The starting design was a 64-residue helical minibinder, modelled with its second and third helices lying against a bacterial PilZ domain-containing protein.

Target sequence: MTSPKEGKPRIGIVNIERRKYPRFSIDLPIEYHRVQSTVIHTGRALNASEGGLLIYLPEKMEMGQQLSLRLFFHSGSSMNTIEMTGEVMWIDIHLDMNWGDYRTGLKLIDISPEDLERLKDFLLSLTN

Starting binder sequence: GIRALFEAVLDQLSPENREKAEEAWDFFLDWIPDDDDDDDDDDEELEERARRFLDNVLERFRNQ

Here is the predicted structure of the unmutated complex.
Amino acid sequence: MTSPKEGKPRIGIVNIERRKYPRFSIDLPIEYHRVQSTVIHTGRALNASEGGLLIYLPEKMEMGQQLSLRLFFHSGSSMNTIEMTGEVMWIDIHLDMNWGDYRTGLKLIDISPEDLERLKDFLLSLTN
Amino acid sequence: GIRALFEAVLDQLSPENREKAEEAWDFFLDWIPDDDDDDDDDDEELEERARRFLDNVLERFRNQ
Repeated sequence: MTSPKEGKPRIGIVNIERRKYPRFSIDLPIEYHRVQSTVIHTGRALNASEGGLLIYLPEKMEMGQQLSLRLFFHSGSSMNTIEMTGEVMWIDIHLDMNWGDYRTGLKLIDISPEDLERLKDFLLSLTN
Repeated sequence: GIRALFEAVLDQLSPENREKAEEAWDFFLDWIPDDDDDDDDDDEELEERARRFLDNVLERFRNQ
């Protein structure tokens, strides 16, 4: 039985108990584009799990929009990338942010096995 | 509460779009930022965020 820490539930116990994967606070740059576009934009990822990302973008997305995304992180002395495809599940406006006005919940829908392994290893390294 | 509002929004959607909205609602509740350990501000802020989320759902799906 693996469960998250016995922390105080925020919105309700059901929400916390339904999480498939633990969440990690991060602050990493991303590059992304709508899958139907070749125009690359930048943003930041502030929370991550094996199943999704919380990202901050300079533009408002639409629910259901698929994004091709590259996440940049350090592994040892090297800068590495993870490439994935995500689907926008929700958007929230956060007007006081300097990095981007639109908090965006992104569900991971496609990732190579190699990049998934890198993601899992990176997130695990944050639990020390 | 916000669950009753969500259910009222679902009633306005086609069955196909209800399924999409339900998945998005679950993801929204799972992923919405929860930065504070204290409870006082979270309920009001969540209600405002949930209302905006549901407006986006209606905007996206009602006209389809």

Every structure and outcome described here was computed, and none has been checked by experiment.

The binder covered a strand surface around the target's M89 and W90. From helix 2, A24 and F27 rested on M89, while F27, F28 and W31 met W90. W31 also reached across the target's R23, N47 to S49 and G52 to L54. The binder's E23 formed a salt bridge with the target's K107, D26 with R18, and D30 with R19 and R23. A strongly acidic stretch led into helix 3, whose R49 and R52 paired with the target's D92. The binder's F53, V57 and R60 lay against the target's M63, with F53 also touching W90.

Each mutant was compared with the baseline, the best design up to that point. All replacements refer to binder residues.

Mutant 1 combined E23->R, F28->Y, D42->E and F53->L. Once these were in the sequence, predicted affinity was far lower, and the binder could not be placed reliably. Arginine at 23 would have put a positive charge where glutamate had paired with the target's K107. Tyrosine added a hydroxyl to a ring beside the target's W90, and leucine removed the ring that met both W90 and M63. D42 had made no lasting contact. Any of the three interface changes could have contributed, and the starting design remained the baseline.

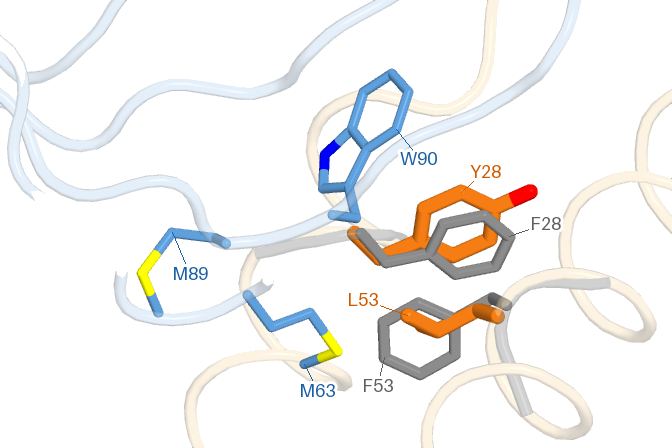
F53->L and F28->Y near the target's M63, M89 and W90, with the mutant laid onto the earlier pose, old side chains in gray, new ones in orange and target residues in blue. Dashes in these pictures mark polar contacts in a single prediction; only those that persist from model to model count as bonds in the text.

Mutant 2 carried I32->L and D39->K. Its affinity for the target was estimated to be close to that of the baseline. I32 had leaned on the target's W90, whereas in the shifted pose L32 hydrogen bonded through its backbone to the target's R19 and R23. The binder's D30 lost its salt bridge with R19, and position 39 stayed out of contact with either charge. The gains and losses may have cancelled, and neither replacement was kept.

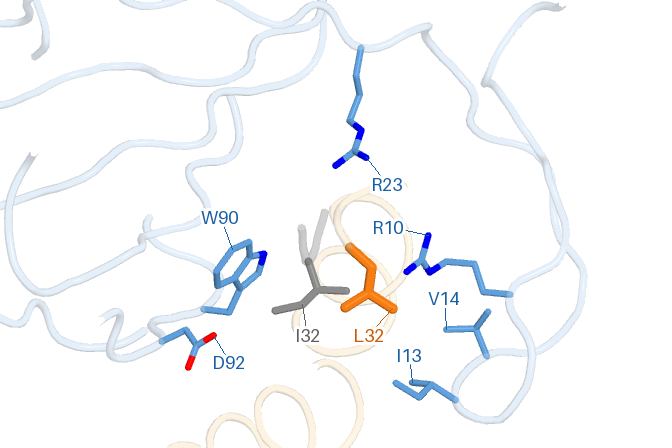
I32->L, shown with target residues including R23, W90 and D92.

Mutant 3 was D37->E alone. The computed affinity showed no real departure from the baseline. This loop position had no persistent target contact as either acid, consistent with an extra methylene mattering little there. The pose moved and the binder's F53 left the target's M63, at no apparent net cost. The baseline stood.

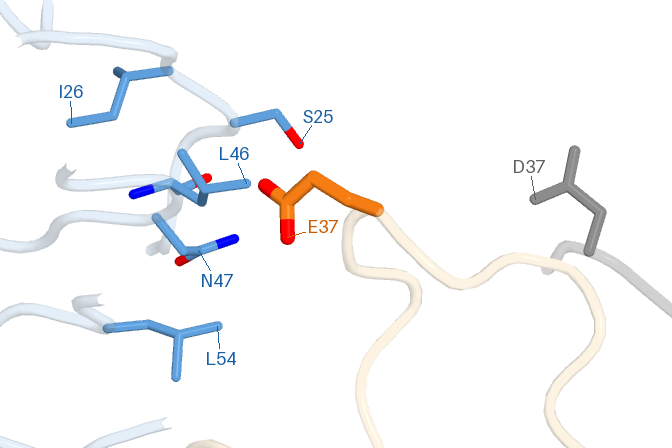
D37->E with the target's S25, I26, L46, N47 and L54, the old binder laid onto the new pose.

Mutant 4 brought together F27->W, W31->Y and D36->A. Predicted binding held at about the baseline level. W27 kept the phenylalanine's contacts with the target's M89 and K107, met G51 and G52 in place of G105 and L106, and made a backbone hydrogen bond to W90. Y31 covered less of the target than tryptophan had, but retained R23, L53, L54 and W90 and hydrogen bonded to the backbone of L53. Position 36 made no regular contact. As the pose shifted, the binder's I32 left W90 and F53 left M63. The separate effects could not be resolved, and the set was not adopted.

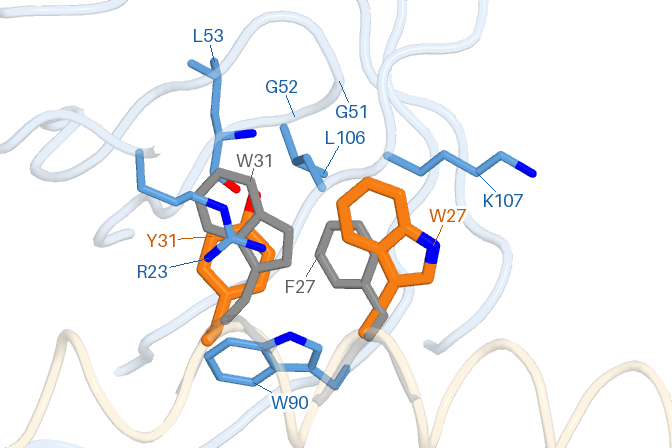
W31->Y and F27->W among target residues including R23, G51, G52, L53, W90 and K107.

Mutant 5 contained E23->V, D34->W and D36->W. The interaction was predicted to lose strength against the baseline, and no dependable pose emerged. Valine could not reproduce the salt bridge from E23 to the target's K107. The tryptophans replaced loop aspartates that had no stable target contacts, so they may have added exposed hydrophobic bulk with nothing to bury it. All three were discarded.

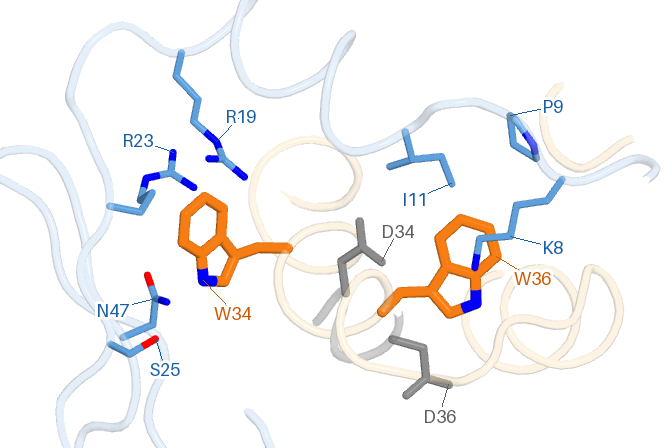
D34->W and D36->W, with target residues including K8, P9, I11, R19 and R23.

Mutant 6 was the single replacement W31->D. Predicted affinity for the target improved. Aspartate gave up most of the tryptophan's broad footprint, but still touched the target's W90 and formed a new salt bridge with R103. The pose shifted, bringing the binder's E23 against K107, while F27 left G105, I32 left W90 and F53 left M63. The target's R103 had been close to the binder's R49, so an acid here plausibly eased that repulsion as well as supplying an ion pair. A well-placed charge appeared to be worth more than a large contact surface, and this mutant became the baseline.

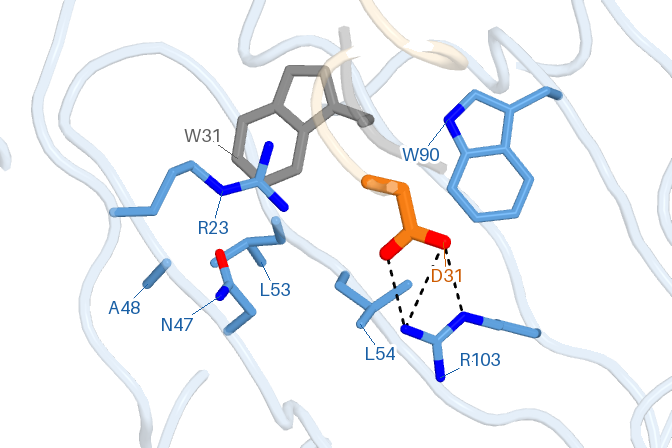
W31->D, shown with target residues including R23, L53, L54, W90 and R103.

Mutant 7 was N56->R. With arginine in the sequence, the expected affinity was lower. In the new baseline, N56 rested against the target's M63. Arginine preserved that contact in a shifted pose but brought its positive charge close to the target's K60. Repulsion was the likely explanation, and asparagine was retained.

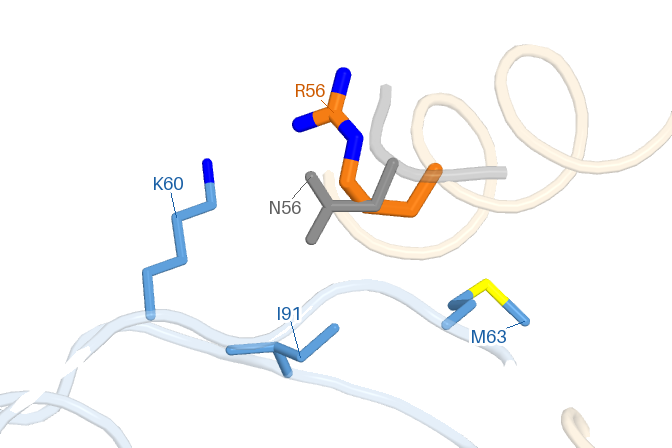
N56->R beside the target's K60, M63 and I91.

Mutant 8 was F27->I. Its affinity was estimated to be far below the baseline's, and its position on the target became uncertain. F27 had lain against the target's M89 and K107, with its backbone hydrogen bonded to W90. Isoleucine is also hydrophobic, but it is shorter, branched at the beta carbon and less favorable in a helix. This single change suggested that the site needed the reach and flat face of an aromatic ring. It was dropped.

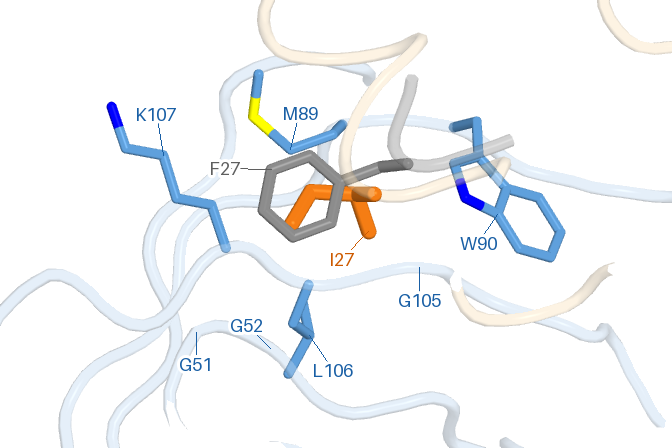
F27->I, with target residues including G52, M89, W90 and K107.

Mutant 9 combined F28->W, R49->H and F53->Y. The predicted affinity marked a steep decline from the baseline, with no trustworthy pose. Both phenylalanines had contacted the target's W90, and a larger or more polar ring may have fitted poorly there. Histidine, shorter than arginine and mostly neutral, was unlikely to preserve the salt bridge from R49 to the target's D92. The loss could not be assigned to any one replacement, and none was kept.

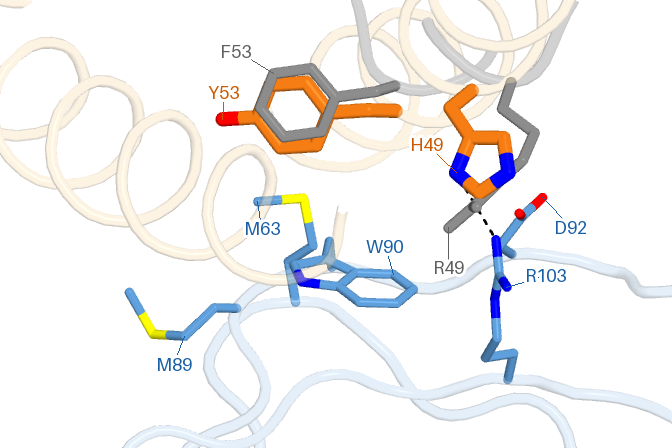
R49->H and F53->Y near the target's M63, M89, W90, D92 and R103.

Mutant 10 paired D31->Y with R60->K. Modelled binding worsened sharply. Y31 lay against the target's R23, G52, L53 and W90 and hydrogen bonded to R23, S49 and G52, but the salt bridge to R103 was gone. In the altered pose the binder's R49 also lost the target's D92, although D34 gained a salt bridge with R19. The binder's K60 reproduced the arginine's contact and hydrogen bond with the target's M63. Suspicion therefore fell on position 31, where an aromatic ring again seemed less useful than the acid, though the pair did not isolate it. The baseline was unchanged.

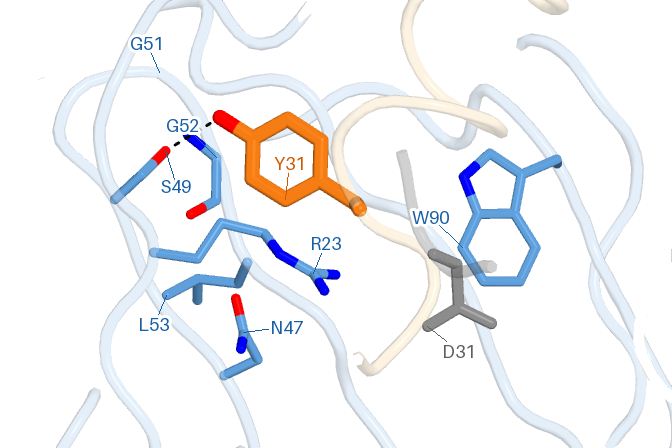
D31->Y among target residues including R23, S49, G52, L53 and W90.

Mutant 11 carried R49->A and N56->G. The interaction was computed to be much weaker than the baseline's, and the binder found no well-defined placement. Alanine removed the salt bridge from R49 to the target's D92, and relief from the like charge of R103 evidently did not rescue the pair. Glycine removed the side chain that touched the target's M63 and may also have loosened helix 3. Both were set aside.

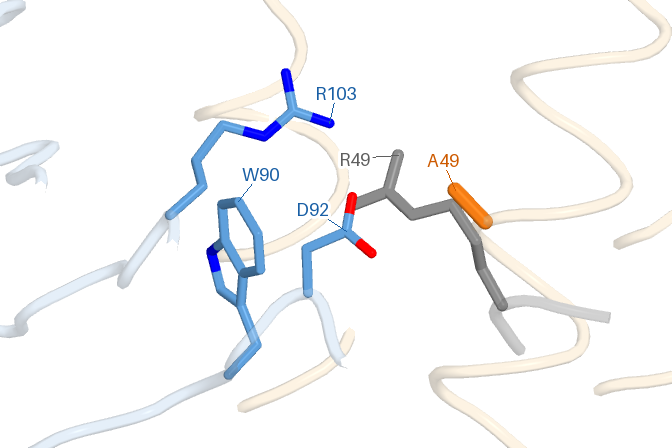
R49->A, shown with the target's W90, D92 and R103.

Mutant 12 consisted of F27->W and D36->A. Affinity for the target was predicted to rise. W27 retained the contacts with the target's M89 and K107 and the backbone hydrogen bond to W90, and extended onto G52. Glycine leaves room for a broad ring to approach the backbone, so tryptophan was the more plausible contributor, as position 36 remained out of contact. The same pair had given no net gain in mutant 4, where position 31 was tyrosine, so its benefit may have depended on that neighbor. Both replacements entered the baseline.

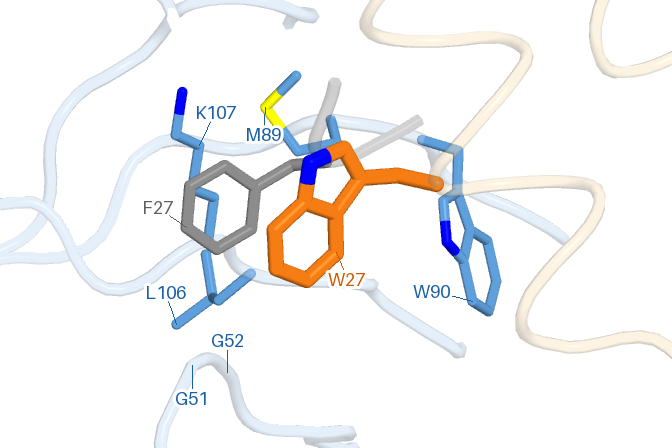
F27->W with target residues including G51, G52, M89, W90 and K107.

Mutant 13 combined R3->Y, I32->V, R49->K and R52->L. Once they were introduced, predicted affinity fell a long way and no convincing complex was obtained. R3 and I32 had no sustained target contacts in this baseline, whereas R49 and R52 both formed salt bridges with the target's D92. Leucine removed one of those charges, and lysine kept the other without arginine's reach or forked hydrogen-bonding group. A weakened hold on D92 was a reasonable but unisolated explanation. The set was rejected.

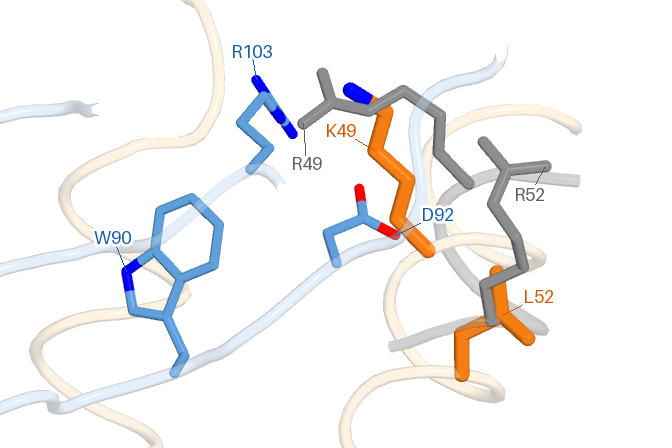
R49->K and R52->L near the target's W90, D92 and R103.

Mutant 14 contained D35->E, L46->I and R60->K. Its affinity was estimated to be higher than the baseline's. Positions 35 and 46 had been out of contact, but in the shifted pose E35 grazed the target's K8, P9 and R10, and I46 rested on R10. The binder's K60 kept the arginine's contact with the target's M63 and the hydrogen bond to its backbone, while N56 lost M63. These modest changes did not clearly explain the gain, though they suggested that lysine at 60 had not by itself caused the decline in mutant 10. All three were carried forward.

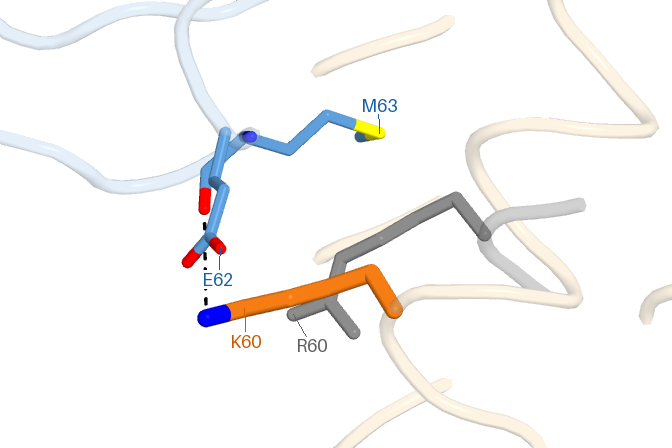
R60->K beside the target's E62 and M63.

Mutant 15 carried A24->N, L29->R and D37->E. The computed affinity showed a large decline from the baseline, and the pose was unreliable. A24 had sat against the target's M89, where a larger, polar asparagine may have been hard to accommodate. L29 had only brushed the target's I13 and N15, and arginine would have added positive charge near an already basic segment. D37->E had been neutral on its own earlier, making the other two the likelier causes. The baseline was retained.

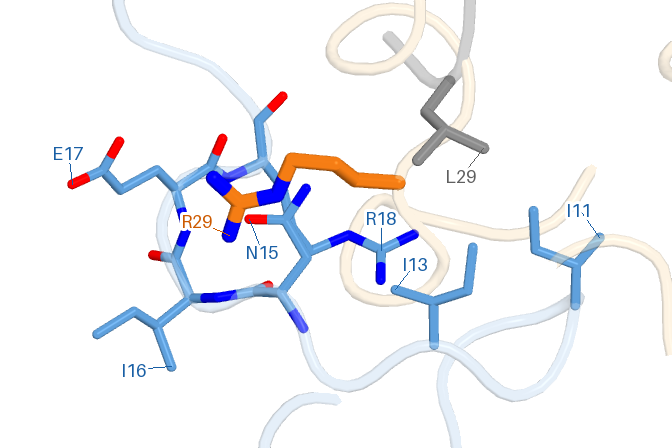
L29->R with target residues including I13, N15 and R18, the mutant laid onto the earlier pose.

Mutant 16 combined D37->E, D39->K, D43->E and L54->N. Predicted binding improved. None of the new side chains held a contact with the target, and of the old ones only D43 had lightly touched the target's R10. The pose shifted, however, so that the binder's R52 lay against the target's I93 and N56 hydrogen bonded to the target's K60. The effect was presumably indirect, perhaps through the conformation of the loop and helix 3, and no single replacement could be credited. All four were kept.

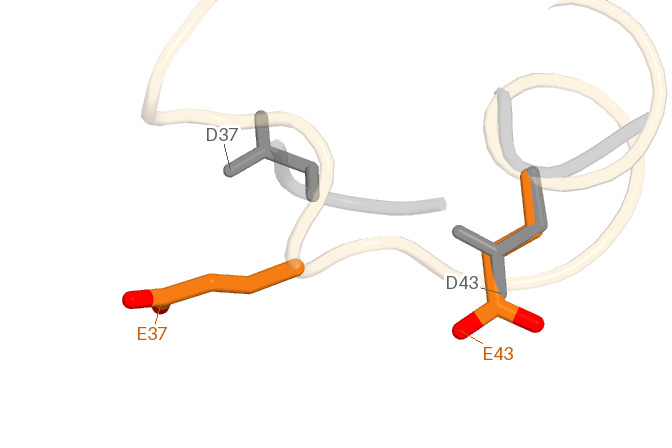
D43->E and D37->E, with the old binder laid onto the new pose and no target residue near enough to be drawn.

Mutant 16 was the best design overall, with a confidently modelled interface and predicted binding far better than at the start. It differed from the starting design by F27->W, W31->D, D35->E, D36->A, D37->E, D39->K, D43->E, L46->I, L54->N and R60->K.

Final binder sequence: GIRALFEAVLDQLSPENREKAEEAWDWFLDDIPDEAEDKDDDEEEIEERARRFNDNVLEKFRNQ

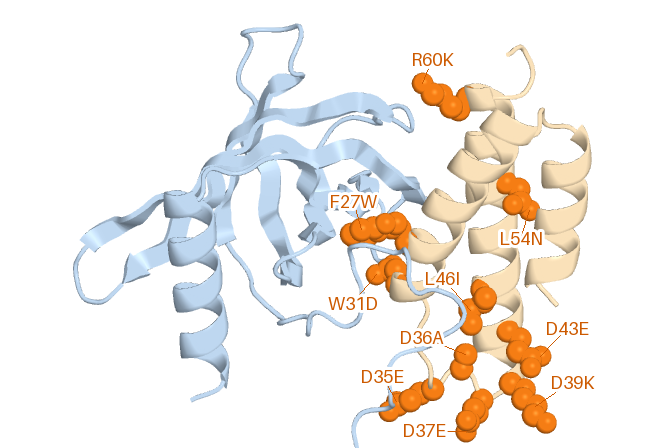
The whole final complex, with the target in pale blue, the binder in pale orange and the side chains that differ from the start as orange spheres.

Taken together, the predictions favored a nonpolar core over the target's M89 and W90, bordered by matched charges. Binder position 27 called for an aromatic ring, with tryptophan reaching the target's G51, G52, M89 and K107. The core was completed by a small A24 against M89 and by F28 and F53 against W90, although these were only ever changed in combinations. Position 31 did best as aspartate paired with the target's R103, even though aromatic residues there touched more surface.

Around that core, the favored design kept acids at 23 and 30 for the target's K107 and R23, and arginines at 49 and 52 for D92. At the end of helix 3, the binder's N56 and E59 met the target's K60, V57 rested on M63, and the binder's K60 engaged E62 and M63. The predictions argued against isoleucine at 27 and against a positive charge at 56. Less directly, they disfavored disturbing the salt bridges to D92 and K107, altering the side chains against M89 and W90 at 24, 28 and 53, and loading the acidic loop with tryptophans.